Client: One aspartate stands out in this site, on a target loop that several antibody loops approach. The target is a GCN5-related N-acetyltransferase from Methyloversatilis universalis: MPPQPLHIRPAIADDAADITRLVNTAYRPQAGEEGWTHESALIRGARTDPAAVAALIASSGDHAVLLTGLLDDALVACVRIEADADGAHIGMLAVTPARQTGGLGRQMLQAAEDWARTRFGATVALLTVIGERTELKAFYLRRGYRDCGRRLPYPADGRSGQPLRGTLDLHLLEKDLAERA

The starting antibody Fv, numbered sequentially along each chain, is: VH: EVQLVESGAEVKKPGASVKVSCKASGYTFTDYTMHWVRQAPGQRLEWMGWIQPYSGRTKYSQKFQDRVTITRDTSASTAYMELSSLRSEDTAIYYCARYEYLPSPWFFGPYSSVMAYWGQGTLVTVSS VL: QSALTQPASVSGSPGQSITISCTGTSSDKVSINKVSWFQQHPGKAPKLMLYDVSNRPSGVSSRFSGSKSGNTASLTISGLQAEDEADYYCSSVGSGNTMVFGGGTKLTVL

This is the structural model for those sequences.
């Protein structure tokens, strides 16, 4: 049997709990559930909660979308795209840990970039990565992103967990989308 | 503390050009998008365009795209807006405004981008 | 025609609550979810009061709150004070990585 294709669609309200579990498992797993994208050595606490995800889904429209990736109707990946005046901001890229070596992250990122270019009219994609996450940063660099030199502090408000070590910096990466048609 | 200091008021004749400067301090100039917004007396705010100082990329409002040029000098931490072929209706206060990346309530990267820091404004008067 | 429509003026007495609306048109593809609100006193630059509809930046009074319903964002000022008298502008993201502003609302405190 050929492998089932990844089905990518915008999230709906009923997806909120599944997306919450996916994001928290991918970024802040329990012991023994780790994939390569986790942050548990750097940040304590959950990455998000169902109310936050529901609000993201409700905010979707002509300038923002939360995309889900499904295999056999199981939600295995997600990514958020939000258009702004300076480009399309891509975040919340998550793949279930059991599938993180199978290219789903690349497929979701490509889908996000395509959506940004064709649906939002963006010519630049922007994303952030915790600077100590060198493997994740390398993943984005291999996908054509460039470190533009911008740095942002990780938020101190506790909504996505608490840094375990002092301050953490988010590295801002960018990719030109207009030349990829 | 972030500061944006604009050049002084200008008086111009119709058909001339004006170049307003915005000197930034208190942050890494190349890290943040700079916007230009104008306001004619008693009128609404109008977005004119932005520049990404790192790359020099710009985006212009359709209304101004044929007459506006936004540039920067990274060594001077200064952005510039030049408006050509001035008309009397171009009499306005011209503001620079820097994006800030603020936490989103749905919190994940990237942050929300907002025009949080503004220059004091530059009055440009176009009269014969 | 602005892609964001605001009433030209509103008024209220000290201690009251007032609401200023900001309505987007679907034809201009303005993001109602990215609405920011700015307060502008005479002769001063705009000051950011709310972003992403309802979020207050640090240092902004909790008397300022925001909401949305359908294609309309609203700014509510509770416990109205004399210093709240100003012009208020909404803004958001337009098509093709652009910004738009509403026409502005003059708030008079009676």
């Amino acid at each position: 049997m050929p492998p089932q294709p990844l089905h990518i669609r915008p999230a709906i309200a009923d997806d909120a709990a599944d997306i919450t579990r996916l994001v928290n498992t991918a970024y802040r797993p329990q012991a023994g559930e780790e994939g390569w994208t986790h942050e548990s050595a750097l940040i304590r606490g959950a990455r998000t909660d169902p109310a936050a995800v529901a609000a993201l889904i409700a905010s979707s429209g002509d300038h923002a979308v939360l995309l889900t990736g499904l295999l056999d109707d199981a939600l295995v990946a997600c990514v958020r795209i939000e258009a702004d005046a300076d480009g399309a901001h891509i975040g919340m890229l998550a793949v279930t840990p059991a599938r993180q070596t199978g290219g789903l992250g690349r497929q979701m990122l490509q889908a996000a970039e395509d959506w940004a270019r064709t649906r939002f009219g963006a010519t630049v994609a922007l994303l952030t990565v915790i600077g100590e996450r060198t493997e994740l940063k390398a993943f984005y660099l291999r996908r054509g992103y460039r470190d533009c030199g911008r740095r942002l502090p990780y938020p101190a408000d506790g909504r996505s967990g608490q840094p375990l070590r002092g301050t953490l910096d988010l590295h801002l990466l960018e990719k030109d989308l207009a030349e990829r048609a | 503390e972030v500061q944006l200091v604009e050049s002084g008021a200008e008086v111009k004749k119709p058909g001339a050009s004006v170049k307003v400067s915005c000197k930034a301090s208190g942050y890494t100039f190349t890290d943040y998008t700079m916007h230009w917004v104008r306001q004619a007396p008693g009128q609404r705010l109008e977005w004119m365009g932005w520049i990404q100082p790192y790359s020099g990329r710009t985006k212009y409002s359709q209304k101004f795209q044929d007459r506006v040029t936004i540039t920067r000098d990274t060594s001077a931490s200064t952005a510039y807006m030049e408006l050509s072929s001035l008309r009397s209706e171009d009499t306005a206060i011209y503001y620079c405004a820097r994006y800030e990346y603020l936490p989103s309530p749905w919190f994940f990267g990237p942050y929300s981008s907002v025009m949080a820091y503004w220059g004091q404004g530059t009055l440009v008067t176009v009269s014969s | 025609q602005s892609a964001l429509t605001q009433p030209a003026s509103v008024s209220g007495s000290p201690g009251q609550s007032i609401t200023i609306s900001c309505t987007g048109t679907s034809s201009d593809k303005v993001s109602i979810n990215k609405v920011s609100w700015f307060q502008q006193h005479p002769g001063k630059a705009p000051k950011l009061m709310l972003y992403d509809v309802s979020n207050r930046p640090s240092g902004v009074s909790s008397r300022f709150s925001g909401s949305k319903s359908g294609n309309t964002a609203s700014l509510t000022i509770s416990g109205l004070q004399a210093e709240d008298e100003a012009d208020y502008y909404c803004s958001s993201v337009g098509s093709g990585n652009t910004m738009v502003f509403g026409g502005g609302t003059k708030l008079t405190v009676l």

Consultant: That is target Asp86. Every structure and binding effect here is computed, so however believable, none is a measurement.

Client: What happens with tryptophan in place of heavy Tyr54 and tyrosine in place of heavy Arg57?

Consultant: Predicted binding is weaker. In CDR-H2, Tyr54 rests against target Arg146 and Cys148, whereas tryptophan only grazes Arg146. Replacing Arg57 removes a possible repulsion from Arg146, but also a salt bridge to target Glu174, which may matter more.

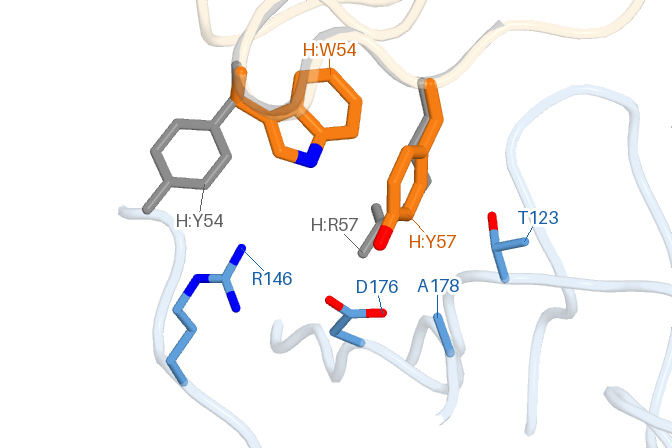
Heavy Tyr54 to tryptophan and Arg57 to tyrosine near target Thr123, Arg146 and Asp176, with old side chains gray, new ones orange and target residues blue. The close-ups each come from a single predicted structure, whose polar contacts are dashed; the text follows the consensus of the predictions, so the two can differ.

Client: And tyrosine in place of light Ser31, with glycine in place of light Val93?

Consultant: The predicted effect is strongly negative. Ser31 in CDR-L1 touches target His63, and Val93 in CDR-L3 touches target Asp84. The variant has no reliable placement, so crowding by tyrosine or a gap left by glycine are only guesses.

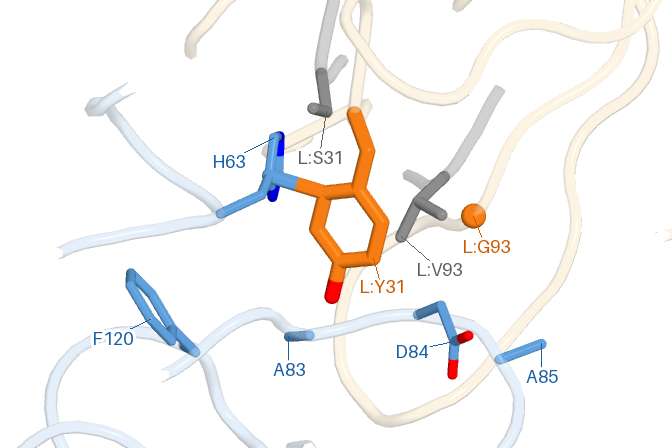
Light Ser31 to tyrosine and Val93 to glycine, with target His63 and Asp84.

Client: What about alanine in place of heavy Tyr101, aspartate in place of heavy Ser113 and threonine in place of light Gly96?

Consultant: These are predicted to be very damaging, leaving the complex uncertain. Alanine cannot make the hydrogen bonds from Tyr101 in CDR-H3 to target Asp86 and Arg150. Aspartate might also repel target Asp84 and Asp86, while Gly96 has little contact to lose.

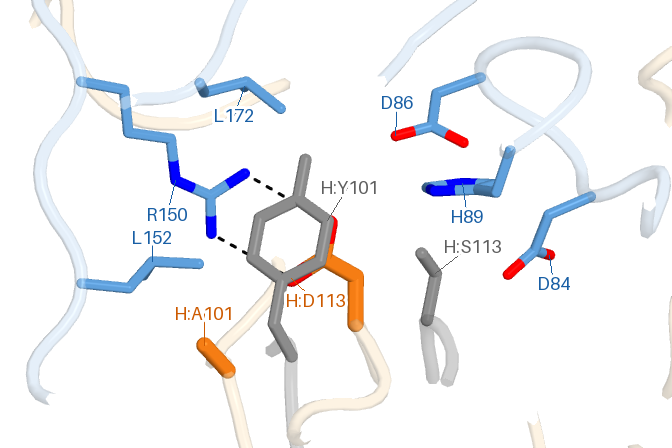
Heavy Tyr101 to alanine and Ser113 to aspartate, with target Asp84, Asp86 and Arg150.

Client: Phenylalanine in place of heavy Tyr54, and leucine in place of heavy Phe107?

Consultant: Both together are predicted to be tolerated, with no gain. Phenylalanine keeps the contact with target Arg146. In CDR-H3, leucine meets target Ala52 instead of Tyr154, Pro155 and Ser160, perhaps an even trade.

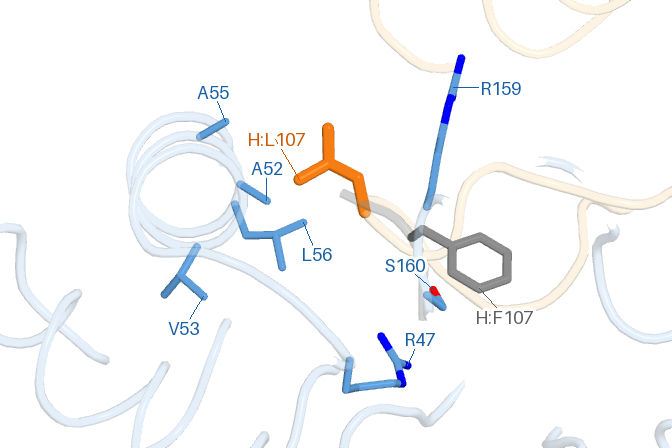
Heavy Phe107 to leucine, with target Ala52, Leu56 and Ser160.

Client: Suppose glutamate goes in place of heavy Phe107 and leucine in place of light Lys34?

Consultant: That is predicted to weaken binding greatly, and no dependable pose emerges. Lys34 in CDR-L1 forms salt bridges with target Glu82 and Asp84, which leucine cannot. Glutamate also puts charge where a nonpolar ring sat, so either swap could be responsible.

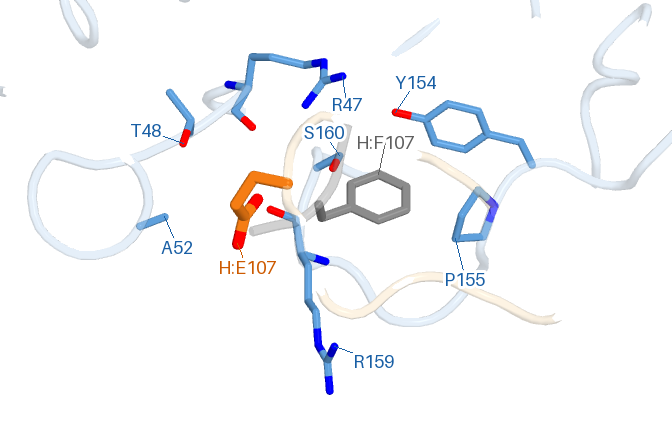
Heavy Phe107 to glutamate, with target Tyr154, Pro155 and Ser160.

Client: How about glycine in place of heavy Ser113 and arginine in place of light Val93?

Consultant: Predicted binding is much weaker, without a trustworthy structure. Both original residues lie by target Asp84. Arginine suits that charge but may be too long, and glycine may loosen CDR-H3.

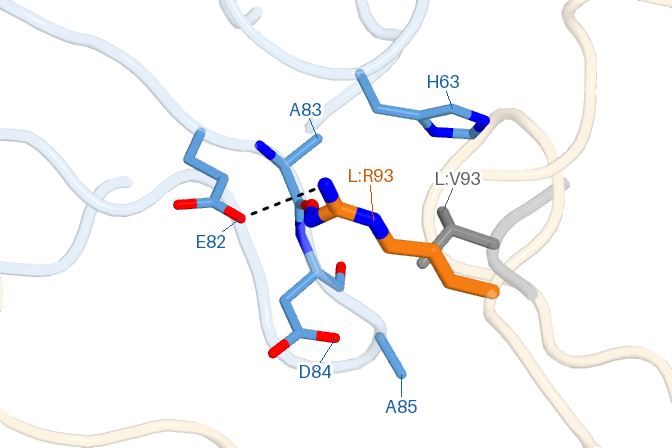
Light Val93 to arginine, with target His63, Glu82 and Asp84.

Client: Isoleucine in place of heavy His35, and threonine in place of light Asn33?

Consultant: The predicted effect is neutral. His35 in CDR-H1 has little contact to give up. Asn33's hydrogen bond to the target Ser59 backbone disappears, possibly offset by new bonds from heavy Ser113 to target Asp84 and Asp86.

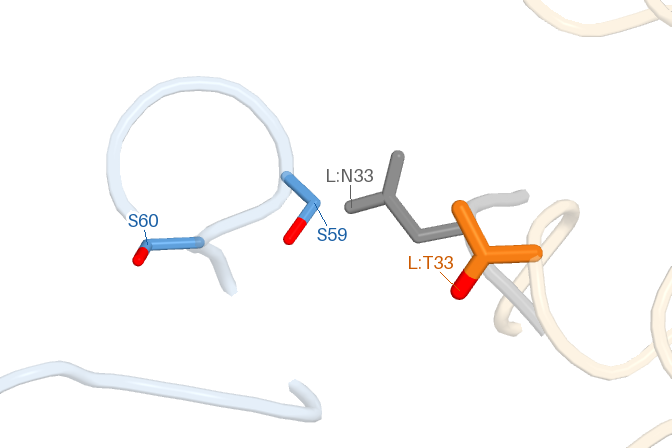
Light Asn33 to threonine, with target Ser59 and Ser60.

Client: What of arginine in place of heavy Gln52, leucine in place of heavy Gly109 and aspartate in place of light Ser31?

Consultant: The trio is predicted to strengthen binding and becomes the reference. Gln52 in CDR-H2 hardly reaches target Asp86, whereas arginine forms salt bridges with both Asp86 and Glu174. Leucine adds contact with target His89, and aspartate stays against target His63. Charge pairing and added surface plausibly help, but the pose also shifts, so credit cannot be divided.

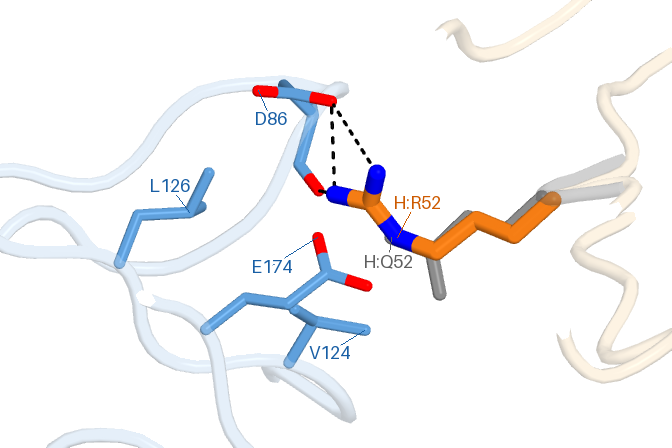
Heavy Gln52 to arginine, with target Asp86, Val124 and Glu174.

Client: From there, glutamate in place of heavy Asp31 and serine in place of heavy Arg57?

Consultant: The predicted effect is positive, and this variant takes over as reference. The longer glutamate in CDR-H1 reaches target Gly149. Serine replaces Arg57's salt bridge to target Asp176 with a hydrogen bond, and heavy Lys59 gains one to the target Gly121 backbone. With Arg52 now pairing with Glu174, a second arginine may be unnecessary.

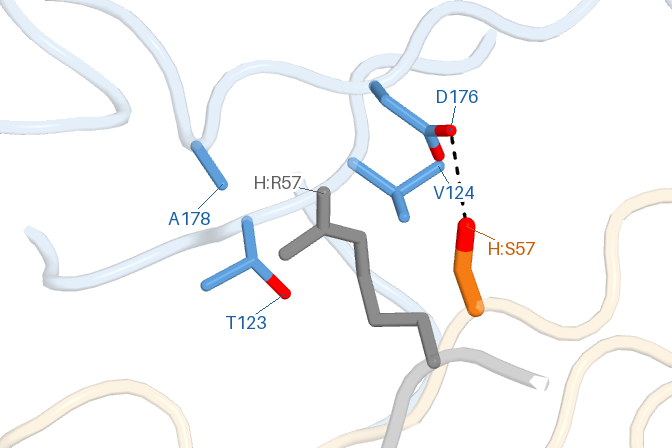
Heavy Arg57 to serine, with target Thr123, Val124 and Asp176.

Client: Leucine in place of heavy Lys59, glutamine in place of light Val30 and phenylalanine in place of light Val93?

Consultant: Predicted binding is weaker than for the reference. Leucine forfeits the bond to target Gly121, and phenylalanine keeps target Asp84 but loses His63; either loss could contribute. Light position 30 remains peripheral.

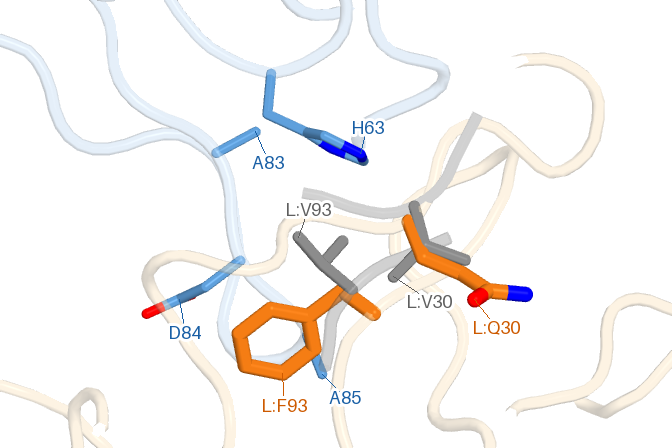
Light Val93 to phenylalanine and Val30 to glutamine, with target His63 and Asp84.

Client: Valine in place of heavy Thr33, and leucine in place of light Asn33?

Consultant: These swaps are predicted to be tolerated, leaving the reference as it is. Valine lacks the hydroxyl that bonds to target Asp86, suggesting that bond is dispensable. Leucine, like the asparagine, merely brushes target Ser59.

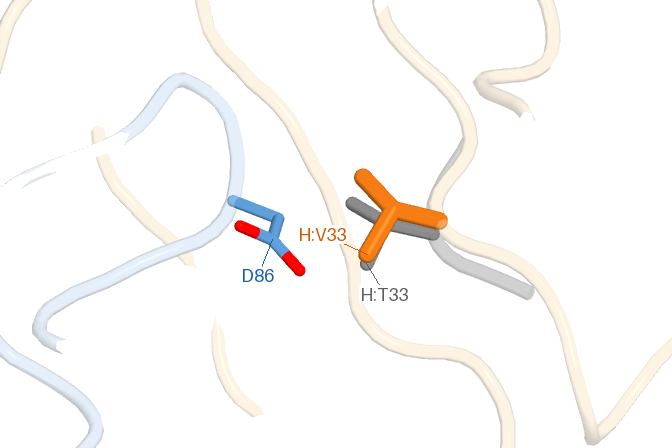
Heavy Thr33 to valine, with target Asp86.

Client: And proline in place of heavy Ser55, with leucine in place of heavy Glu100?

Consultant: The pair is predicted to be severely damaging, and its placement is unresolved. Leucine removes Glu100's salt bridge to target Arg150. Ser55 makes only faint contact, but proline could distort CDR-H2.

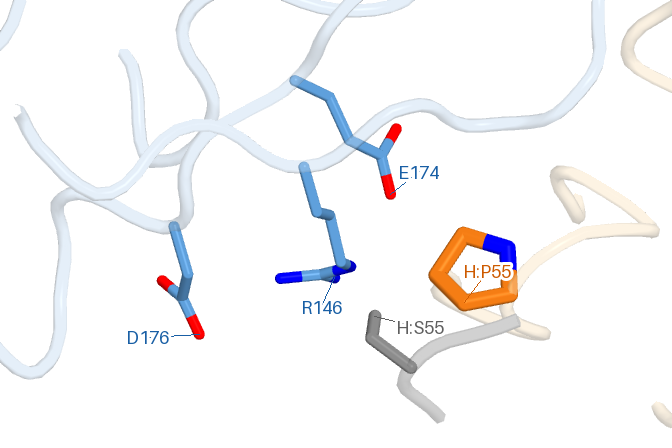
Heavy Ser55 to proline, with target Arg146, Glu174 and Asp176.

Client: What about alanine in place of heavy Tyr99 and asparagine in place of heavy Trp106?

Consultant: This is predicted to be advantageous and is carried forward. In CDR-H3, Trp106 only skims target Arg159, whereas asparagine hydrogen-bonds to target Glu82 and, through its backbone, to Arg159. Those bonds may outweigh the losses: alanine drops Tyr99's contacts with target Ala85 and Asp86, and heavy Arg52 and Thr33 lose their bonds to Asp86.

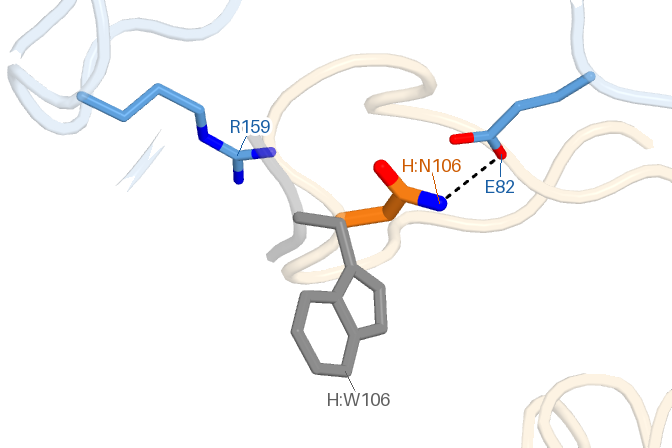
Heavy Trp106 to asparagine, with target Glu82 and Arg159.

Client: Leucine in place of heavy Thr30, and glutamate in place of heavy Ser112?

Consultant: Predicted binding is essentially unchanged, so neither is kept. Position 30 stays marginal, beside target Cys148. Glutamate brings like charge near target Glu82 and Asp84, and the contacts do not explain why that goes unpenalized.

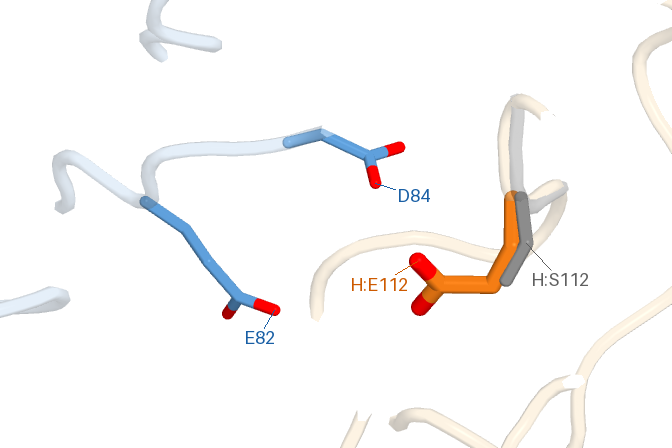
Heavy Ser112 to glutamate, with target Glu82 and Asp84.

Client: Which design is best overall?

Consultant: The one with heavy Glu31, Arg52, Ser57, Ala99, Asn106 and Leu109, plus light Asp31. Its predicted binding is far stronger than at the start, with a confidently modelled interface. Its sequence is: VH: EVQLVESGAEVKKPGASVKVSCKASGYTFTEYTMHWVRQAPGQRLEWMGWIRPYSGSTKYSQKFQDRVTITRDTSASTAYMELSSLRSEDTAIYYCARAEYLPSPNFFLPYSSVMAYWGQGTLVTVSS VL: QSALTQPASVSGSPGQSITISCTGTSSDKVDINKVSWFQQHPGKAPKLMLYDVSNRPSGVSSRFSGSKSGNTASLTISGLQAEDEADYYCSSVGSGNTMVFGGGTKLTVL

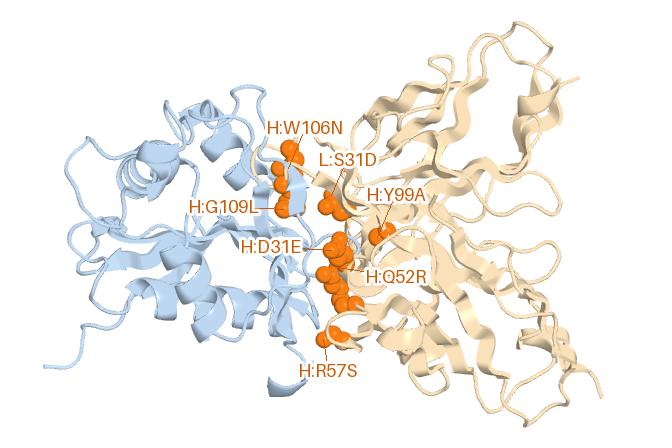
The final complex, with the target pale blue, the binder pale orange and side chains that differ from the start as orange spheres.

Client: So what does this target want?

Consultant: The predictions favor positive or hydrogen-bonding partners for its acidic residues: heavy Arg52 for Glu174, heavy Ser57 for Asp176, light Lys34 and heavy Asn106 for Glu82, and heavy Tyr101 and Ser113 for Asp86. Target Arg150 pairs with acidic heavy Glu100. Nonpolar side chains at heavy 107 to 109 cover target Ala52, Leu56, His89 and Met92.

They disfavor variants that strip the charge from light Lys34 or heavy Lys59 or Glu100, remove the ring of heavy Tyr101, or replace light Val93 or heavy Ser113. Because every swap comes with others, these warnings apply to combinations, and each single position's role remains an inference.